Side-chain edits in a nanobody against a fibronectin/fibrinogen-binding protein

The target was a fibronectin/fibrinogen-binding protein from Bacillota, possibly a single domain of it.

Target sequence: MQNEELTFKMARKEELWFHAKDIPGSHVVISGNLDPSDEVKTDAAELAAYFSQGRLSNLVQVDMIEVKKLNKPTGGKPGFVTYTGQKTLRVTPDPEKIASMKKS

Starting nanobody, numbered sequentially along the chain: QLQLVESGGGLVQPGGSLRLSCEASGSTSSIHMMAWYRQAPGKQRELVAWIFSYNIILYADSVKGRFTISRDNAKNTVYLQMNSLRPEDTAIYYCAADTNGSNDLADHWGKGTPVTVSS

Modelled complex:
Amino acid sequence: MQNEELTFKMARKEELWFHAKDIPGSHVVISGNLDPSDEVKTDAAELAAYFSQGRLSNLVQVDMIEVKKLNKPTGGKPGFVTYTGQKTLRVTPDPEKIASMKKS
Amino acid sequence: QLQLVESGGGLVQPGGSLRLSCEASGSTSSIHMMAWYRQAPGKQRELVAWIFSYNIILYADSVKGRFTISRDNAKNTVYLQMNSLRPEDTAIYYCAADTNGSNDLADHWGKGTPVTVSS
């Protein structure tokens, strides 16, 4: 239990995290793959955009960064994080693409 | 013919941990996505976590950092590790699967496993 939890936490530090820039939304992580393809990164970003307050926008900015680079600010709300050094992807939320991801 | 069976629920003190399991049987080759949902008394069923192709995982804000979804494809089993449990996590937890990919909701559901967080 402790060894599995520690190993899981270490692997998660280098996993990529995705979240719609500056708006409320779900947190998306690519787990178990530390070098995902551009297609997989785009799929994760589209998921983050779709499950955000930007769902109906033509274009949503989605930040991508390793979990280890996230900072929890002093006095911030639970789940609130800050970060620098992210890459920003621009995606259009598309329910048909989300349905296609379920099939793949 | 696809069946989902949850286990691991129970009574736990605040700050405690539980690990839920969901074993899929039957037509498991048709499963594209698996998820955990929960429903507290008097509230709507809400998504807890989804696990998609290529291990893309989505978490609800209320559980991020405390809950971890994972899967074992060899056993057709999905897990939900729940840490730092709070009274507001009290709910019936449902395993769900999607076999057709056509909507936001899964098309197969387990019967649920109750989790109570209380001192």
């Amino acid at each position: 239990m402790q060894n599995e939890e520690l190993t899981f936490k270490m692997a998660r530090k280098e996993e990529l995290w995705f979240h719609a820039k500056d708006i409320p939304g779900s947190h998306v992580v690519i787990s178990g793959n530390l070098d995902p393809s551009d297609e997989v990164k785009t799929d994760a970003a589209e998921l983050a955009a779709y499950f955000s307050q930007g769902r109906l926008s033509n274009l949503v900015q989605v930040d991508m960064i390793e979990v280890k680079k996230l900072n929890k600010p002093t006095g911030g709300k639970p789940g609130f994080v800050t970060y620098t050094g992210q890459k920003t992807l621009r995606v259009t939320p598309d329910p048909e693409k989300i349905a296609s991801m379920k099939k793949s | 013919q696809l069946q989902l069976v949850e286990s691991g629920g129970g009574l736990v003190q605040p700050g405690g941990s539980l690990r839920l399991s969901c074993e899929a049987s039957g037509s498991t080759s048709s499963i594209h996505m698996m998820a955990w949902y929960r429903q507290a008394p008097g509230k709507q069923r809400e998504l807890v976590a989804w696990i998609f192709s290529y291990n893309i995982i989505l978490y609800a804000d209320s559980v991020k950092g405390r809950f971890t979804i994972s899967r074992d494809n060899a056993k057709n089993t999905v897990y939900l590790q729940m840490n730092s449990l709070r009274p507001e996590d009290t709910a019936i937890y449902y395993c769900a699967a999607d076999t057709n990919g056509s909507n936001d909701l899964a098309d197969h559901w387990g019967k649920g496993t109750p989790v109570t967080v209380s001192s």

All structures and binding changes described here were computed by a model, and none was measured.

The first mutant changed binder Leu58 to Ile and Asp98 to Tyr. Leu58, in CDR2, had rested against target Ser26, Val28, Leu47 and Phe51, while Asp98, in CDR3, had formed a salt bridge with target Lys102. Affinity was estimated to be lower than that of the starting design, which remained the current lead. No reliable pose emerged, so neither isoleucine's branching nor the lost charge could be singled out.

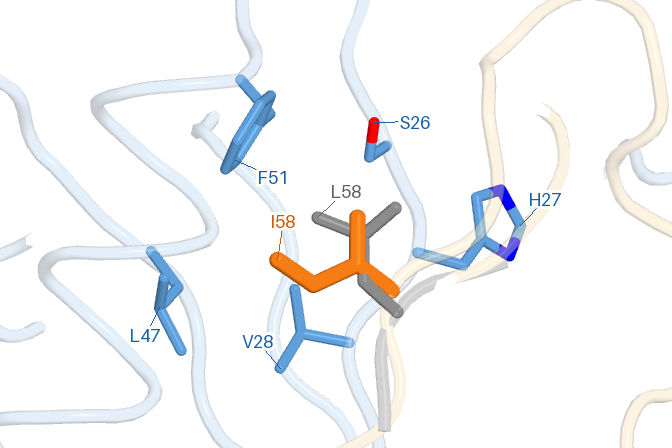
Binder Leu58 to Ile, with the old side chain gray, the new one orange, and target Ser26, His27, Val28, Leu47 and Phe51 blue. Dashes in these pictures mark polar contacts in a single prediction; the description keeps to bonds found in a majority of the models.

Next, binder Trp50 to Pro in CDR2 was paired with Leu105 to Glu in CDR3. Trp50 had lain against target Phe51 and Lys102, and Leu105 had grazed that lysine. The takeaway was that predicted binding deteriorated sharply. The complex could not be modelled with confidence. Proline may have removed a broad contact surface and distorted the strand, though the glutamate could also have contributed.

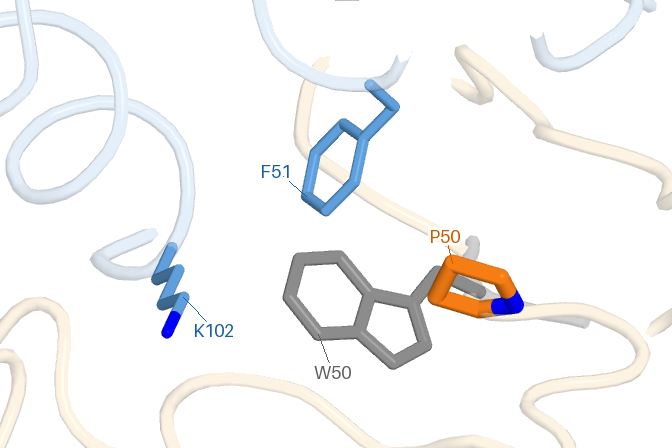
Binder Trp50 to Pro beside target Phe51 and Lys102.

Binder Leu58 to His, made alone, revisited the contact with target Ser26, Val28, Leu47 and Phe51. Swapped into the current lead, it was predicted to impair binding severely. No dependable pose resulted, but a polar ring probably suited this largely hydrophobic patch poorly.

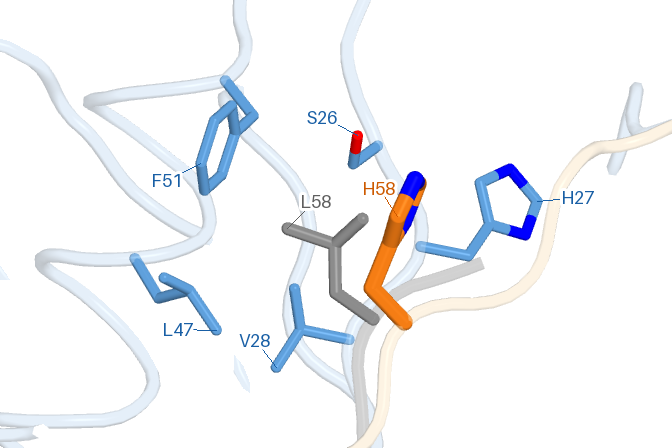
Binder Leu58 to His among target Ser26, Val28, Leu47 and Phe51.

Binder Ile57 to Leu in CDR2 came with Ser102 to Arg in CDR3. Ile57 had paired its backbone with target Val29 and touched target Ser31, while Ser102 had brushed target Ala99. In modelled binding, this mutant was improved, and it became the current lead. Both positions kept their contacts, binder Ile56 reached target Leu47, and binder His32 lost a hydrogen bond to target Lys102. Better seating of CDR2 was plausible, but neither edit could be credited alone.

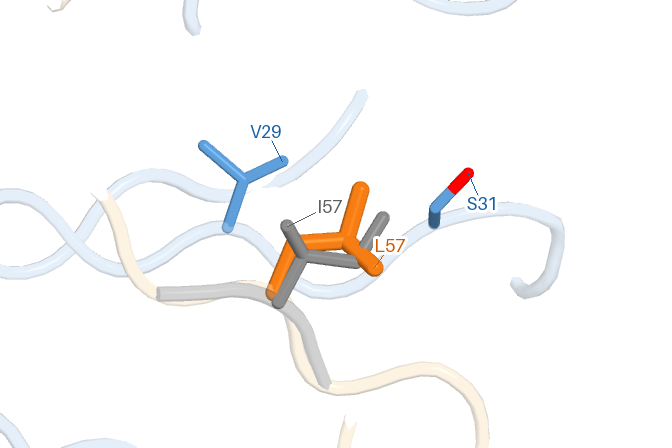
Binder Ile57 to Leu beside target Val29 and Ser31.

In CDR1, binder His32 to Arg replaced a ring that had leaned on target Lys102 and Lys103. Estimated affinity was higher than the current lead's, and the edit was carried forward. Arginine kept those contacts and added a backbone-to-backbone hydrogen bond with Lys103, which perhaps outweighed the repulsion between their nearby positive charges.

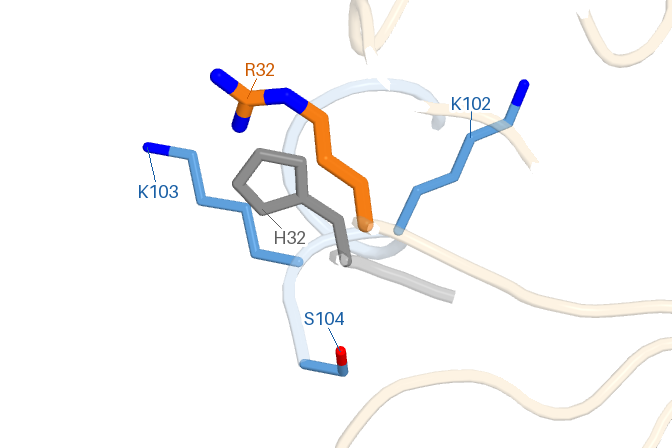
Binder His32 to Arg near target Lys102, Lys103 and Ser104.

Binder Ile56 to Glu altered a CDR2 residue nestled against target Val40, Asp43, Ala44 and Leu47. The prediction was that binding deteriorated greatly, and the edit was dropped. The model found no convincing pose. Burying a negative charge against this mostly nonpolar helix face, beside Asp43, was probably costly.

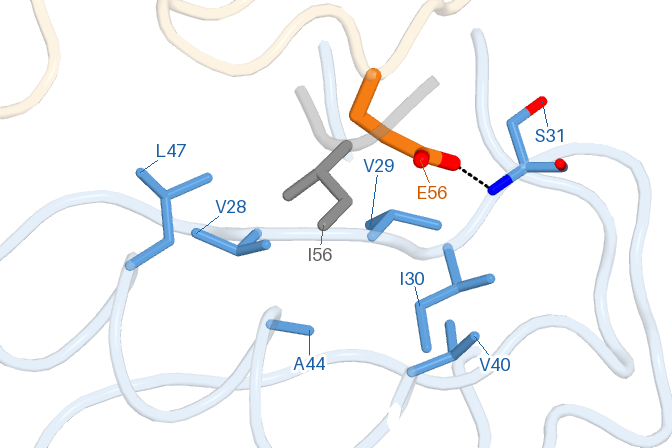
Binder Ile56 to Glu with target Val28, Val40, Ala44 and Leu47.

Another mutant combined binder Leu58 to Ala with Asn103 to Thr in CDR3. Leu58 had contacted target Ser26, Val28 and Phe51, and Asn103 had met target Pro95. Placed in the current lead, the pair hardly altered predicted binding and was not kept. Alanine retained only Val28, and threonine skimmed target Tyr50. Unless threonine compensated, position 58 apparently tolerated a small nonpolar residue much better than histidine.

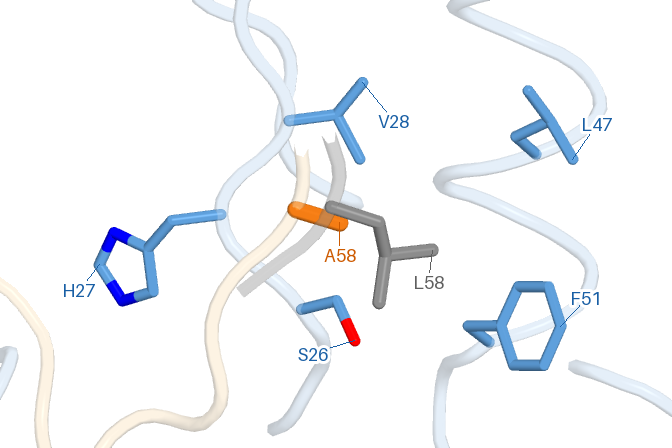
Binder Leu58 to Ala facing target Ser26, Val28 and Phe51.

Binder Asn55 to Thr changed a CDR2 residue that had both rested on target Ser31 and paired with its backbone. Affinity was estimated to fall below the current lead's, so asparagine stayed. The backbone bond survived, but the packing went, and binder Tyr54 and Ile56 lost touch with target Val40. Branching close to the backbone may have shifted the loop.

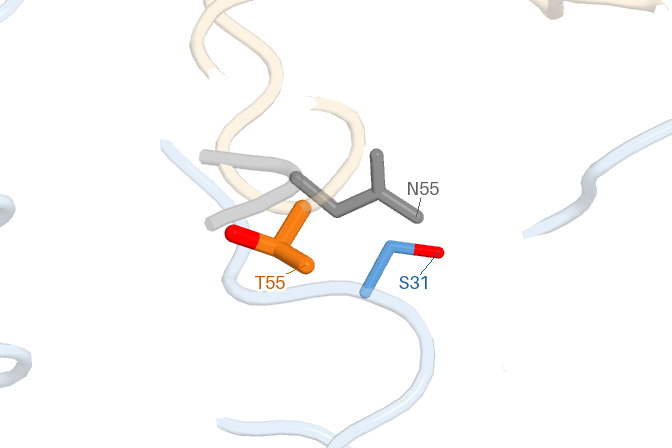
Binder Asn55 to Thr next to target Ser31.

Binder Phe52 to Ile in CDR2 accompanied Gly101 to Phe in CDR3. Phe52 had sat against target Leu47, Met101 and Lys102, while Gly101 had scarcely reached target Ala99. The upshot was that computed binding deteriorated, and both edits were set aside. Ile52 lost Lys102, while the new phenylalanine met target Ile98 and Ala99. Losing the ring at 52 was a possible cause, though the edits were not separated.

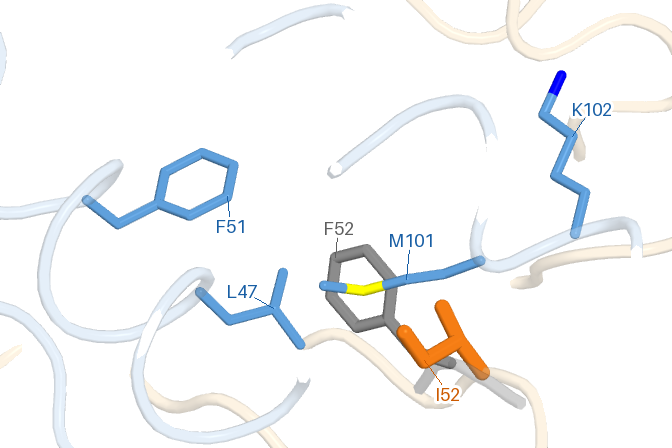
Binder Phe52 to Ile among target Leu47, Phe51, Met101 and Lys102.

Binder Phe52 to Tyr added a hydroxyl to the same ring, which had touched target Leu47, Met101 and Lys102. Introduced into the current lead, it impaired predicted binding and was discarded. Tyrosine lost the Met101 contact. Together with the preceding mutant, this suggested a site suited to both phenylalanine's shape and its nonpolar tip.

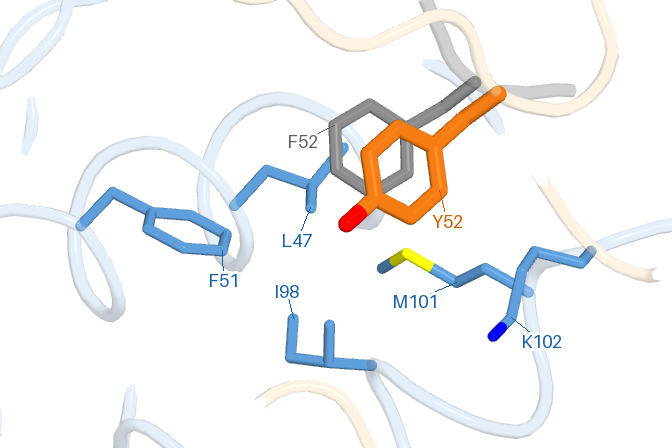
Binder Phe52 to Tyr with target Leu47, Met101 and Lys102.

Binder Asn103 to Asp put a charge on the CDR3 residue that had contacted target Pro95. As for binding, the mutant was predicted to be essentially unchanged, and the current lead stood. Asp103 made a backbone hydrogen bond to target Lys102, and binder Asp104 gained a salt bridge with target Arg55. These polar contacts may only have repaid the cost of displacing water.

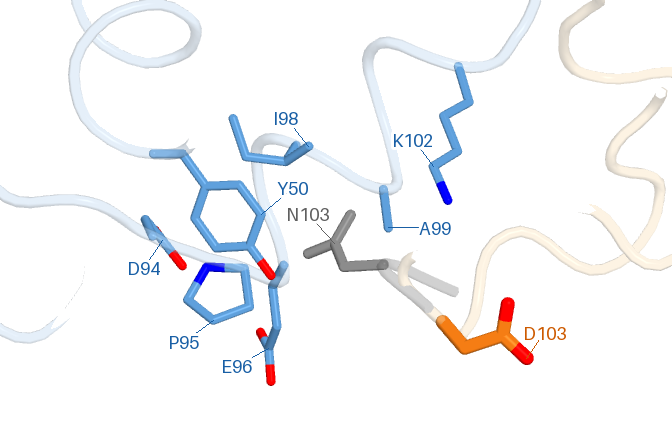
Binder Asn103 to Asp near target Tyr50, Pro95 and Lys102.

Also in CDR3, binder Gly101 to Pro was joined by Asn103 to Thr. The old residues had brushed target Ala99 and rested on target Pro95, respectively. Estimated affinity was close to the current lead's, and neither edit was retained. Proline still only grazed Ala99, and threonine made a backbone hydrogen bond to target Lys102. This stretch of loop appeared permissive.

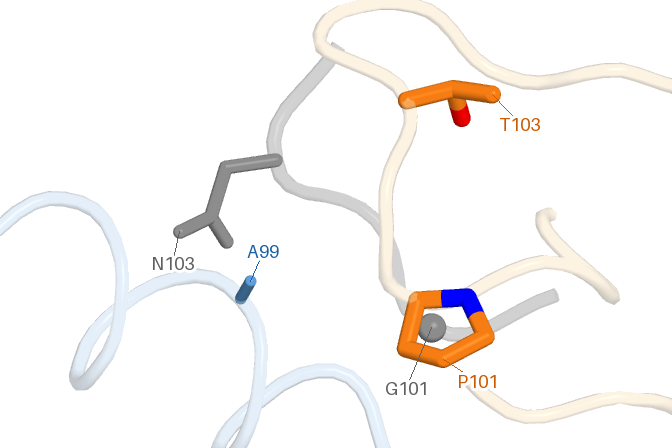
Binder Gly101 to Pro and Asn103 to Thr near target Ala99, with the old binder laid onto the new pose.

Binder Ile56 to Asp returned to the side chain lying against target Val40, Asp43, Ala44 and Leu47. The model's verdict was that binding deteriorated steeply, so isoleucine stayed. As with glutamate, no trustworthy pose emerged, supporting the inference that this surface disfavored an acid of either length.

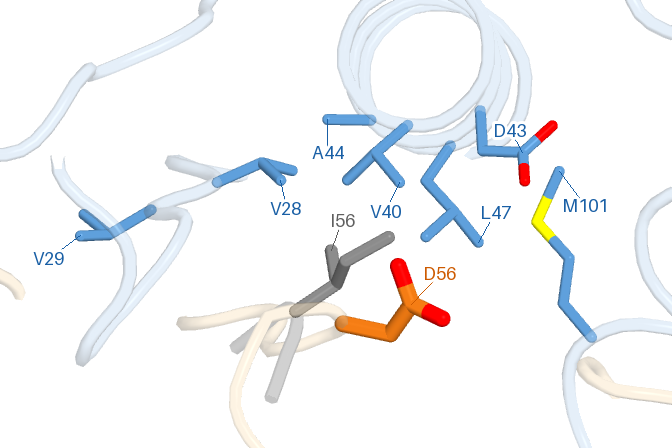
Binder Ile56 to Asp, laid onto the earlier design's pose, with target Val40, Asp43, Ala44 and Leu47.

Binder Met33 to Ser shortened a CDR1 side chain that had pressed on target Lys102. Swapped into the current lead, it boosted predicted binding greatly and was carried forward. Serine made no consistent target contact, but binder Arg32 gained packing and a hydrogen bond with target Ala99, and binder Leu58 reached target Leu47, while some other contacts disappeared. Methionine's bulk may have hindered its neighbors from settling.

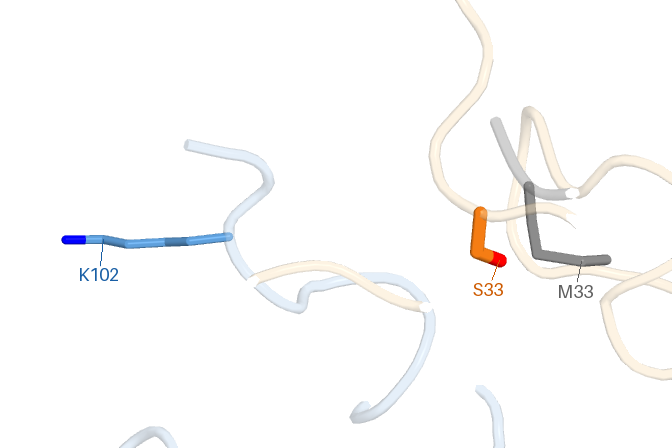
Binder Met33 to Ser beside target Lys102.

Binder Ser53 to Ala in CDR2 was combined with Asp104 to Leu in CDR3. Ser53 had hydrogen-bonded to the backbone of target Lys102, and Asp104 had made a hydrogen bond to target Tyr50 and a salt bridge with target Arg55. Binding-wise, the mutant was modelled as about the same, and it was not adopted. Alanine only brushed Lys102, while leucine lay against target Tyr50, Pro95 and Ile98. Hydrophobic packing may have offset the lost polar bonds.

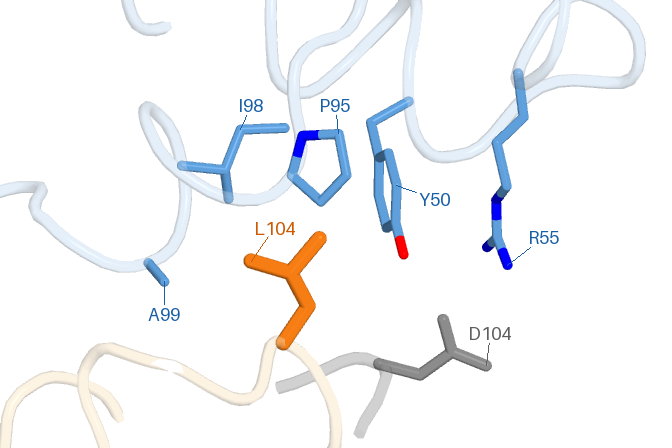
Binder Asp104 to Leu with target Tyr50, Arg55, Pro95 and Ile98.

Binder Ile31 to Glu replaced a CDR1 residue in glancing contact with target Lys103. Affinity was estimated to be higher, making this mutant the current lead. Glutamate itself merely skimmed target Ser104, but the pose shifted. Binder Arg32 left target Ala99 and hydrogen-bonded to the backbone of target Lys103, while binder Ser33 bonded to the backbones of target Met101 and Lys102. The benefit therefore seemed indirect.

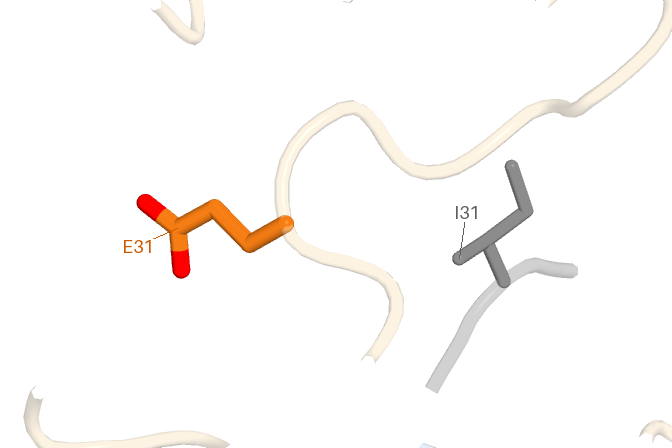
Binder Ile31 to Glu, with the old binder laid onto the new pose and no target residue close enough to draw.

Binder Arg32 to Tyr exchanged the CDR1 residue that had bonded to the backbone of target Lys103. The takeaway was that predicted binding deteriorated, so arginine stayed. Tyrosine made only faint contact with target Lys102 and Lys103, and neighboring hydrogen bonds rearranged. Arginine's flexible reach probably suited this segment better than the rings of tyrosine or histidine.

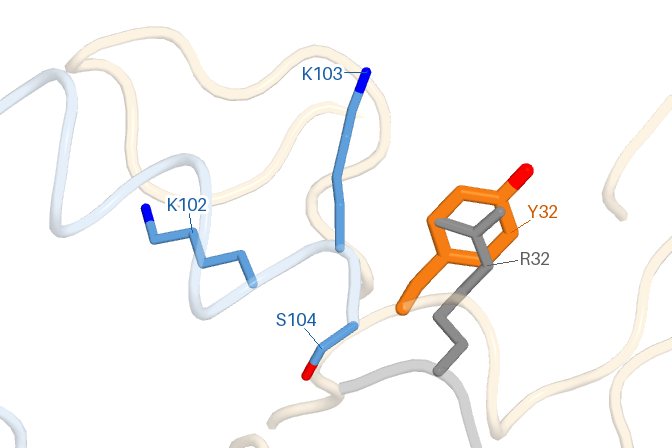
Binder Arg32 to Tyr near target Lys102, Lys103 and Ser104.

The best design overall carried Ile31 to Glu, His32 to Arg, Met33 to Ser, Ile57 to Leu and Ser102 to Arg. It was predicted to bind far better than the start, with a confidently modelled interface.

Final sequence: QLQLVESGGGLVQPGGSLRLSCEASGSTSSERSMAWYRQAPGKQRELVAWIFSYNILLYADSVKGRFTISRDNAKNTVYLQMNSLRPEDTAIYYCAADTNGRNDLADHWGKGTPVTVSS

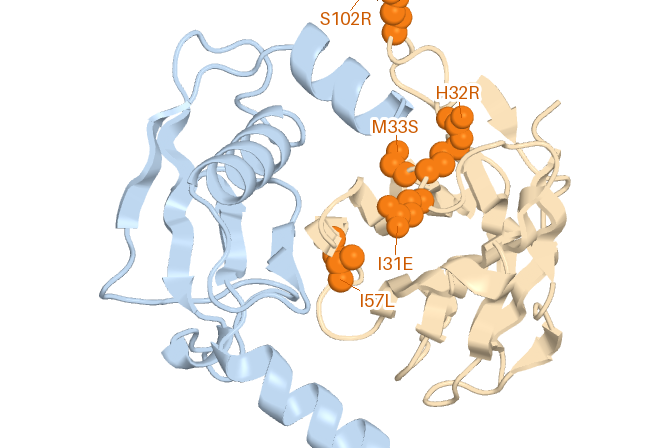
The whole final complex, with the target pale blue, the binder pale orange, and side chains that differ from the start as orange spheres.

Taken together, the predictions favored an interface built around CDR2, with binder Asn55, Leu57 and Tyr59 pairing backbones with target Ser31, Val29 and His27. They favored hydrophobic isoleucine at binder position 56 against the target helix from Val40 to Leu47, phenylalanine at 52 against target Leu47, Met101 and Lys102, and a nonpolar residue such as leucine at 58. Binder Trp50 and Asp98, both against target Lys102, seemed worth keeping, although each was changed only alongside another edit.

In the binder's CDR1, the predictions favored glutamate at 31, with arginine at 32 and a small serine at 33 bonding to the backbone at the end of the target chain. Binder positions 101, 103 and 104 accepted several substitutions without clear gain. The choices to avoid in the binder, on these predictions, were acids at 56, histidine at 58, threonine at 55, tyrosine at 32 or 52, and bulky methionine at 33.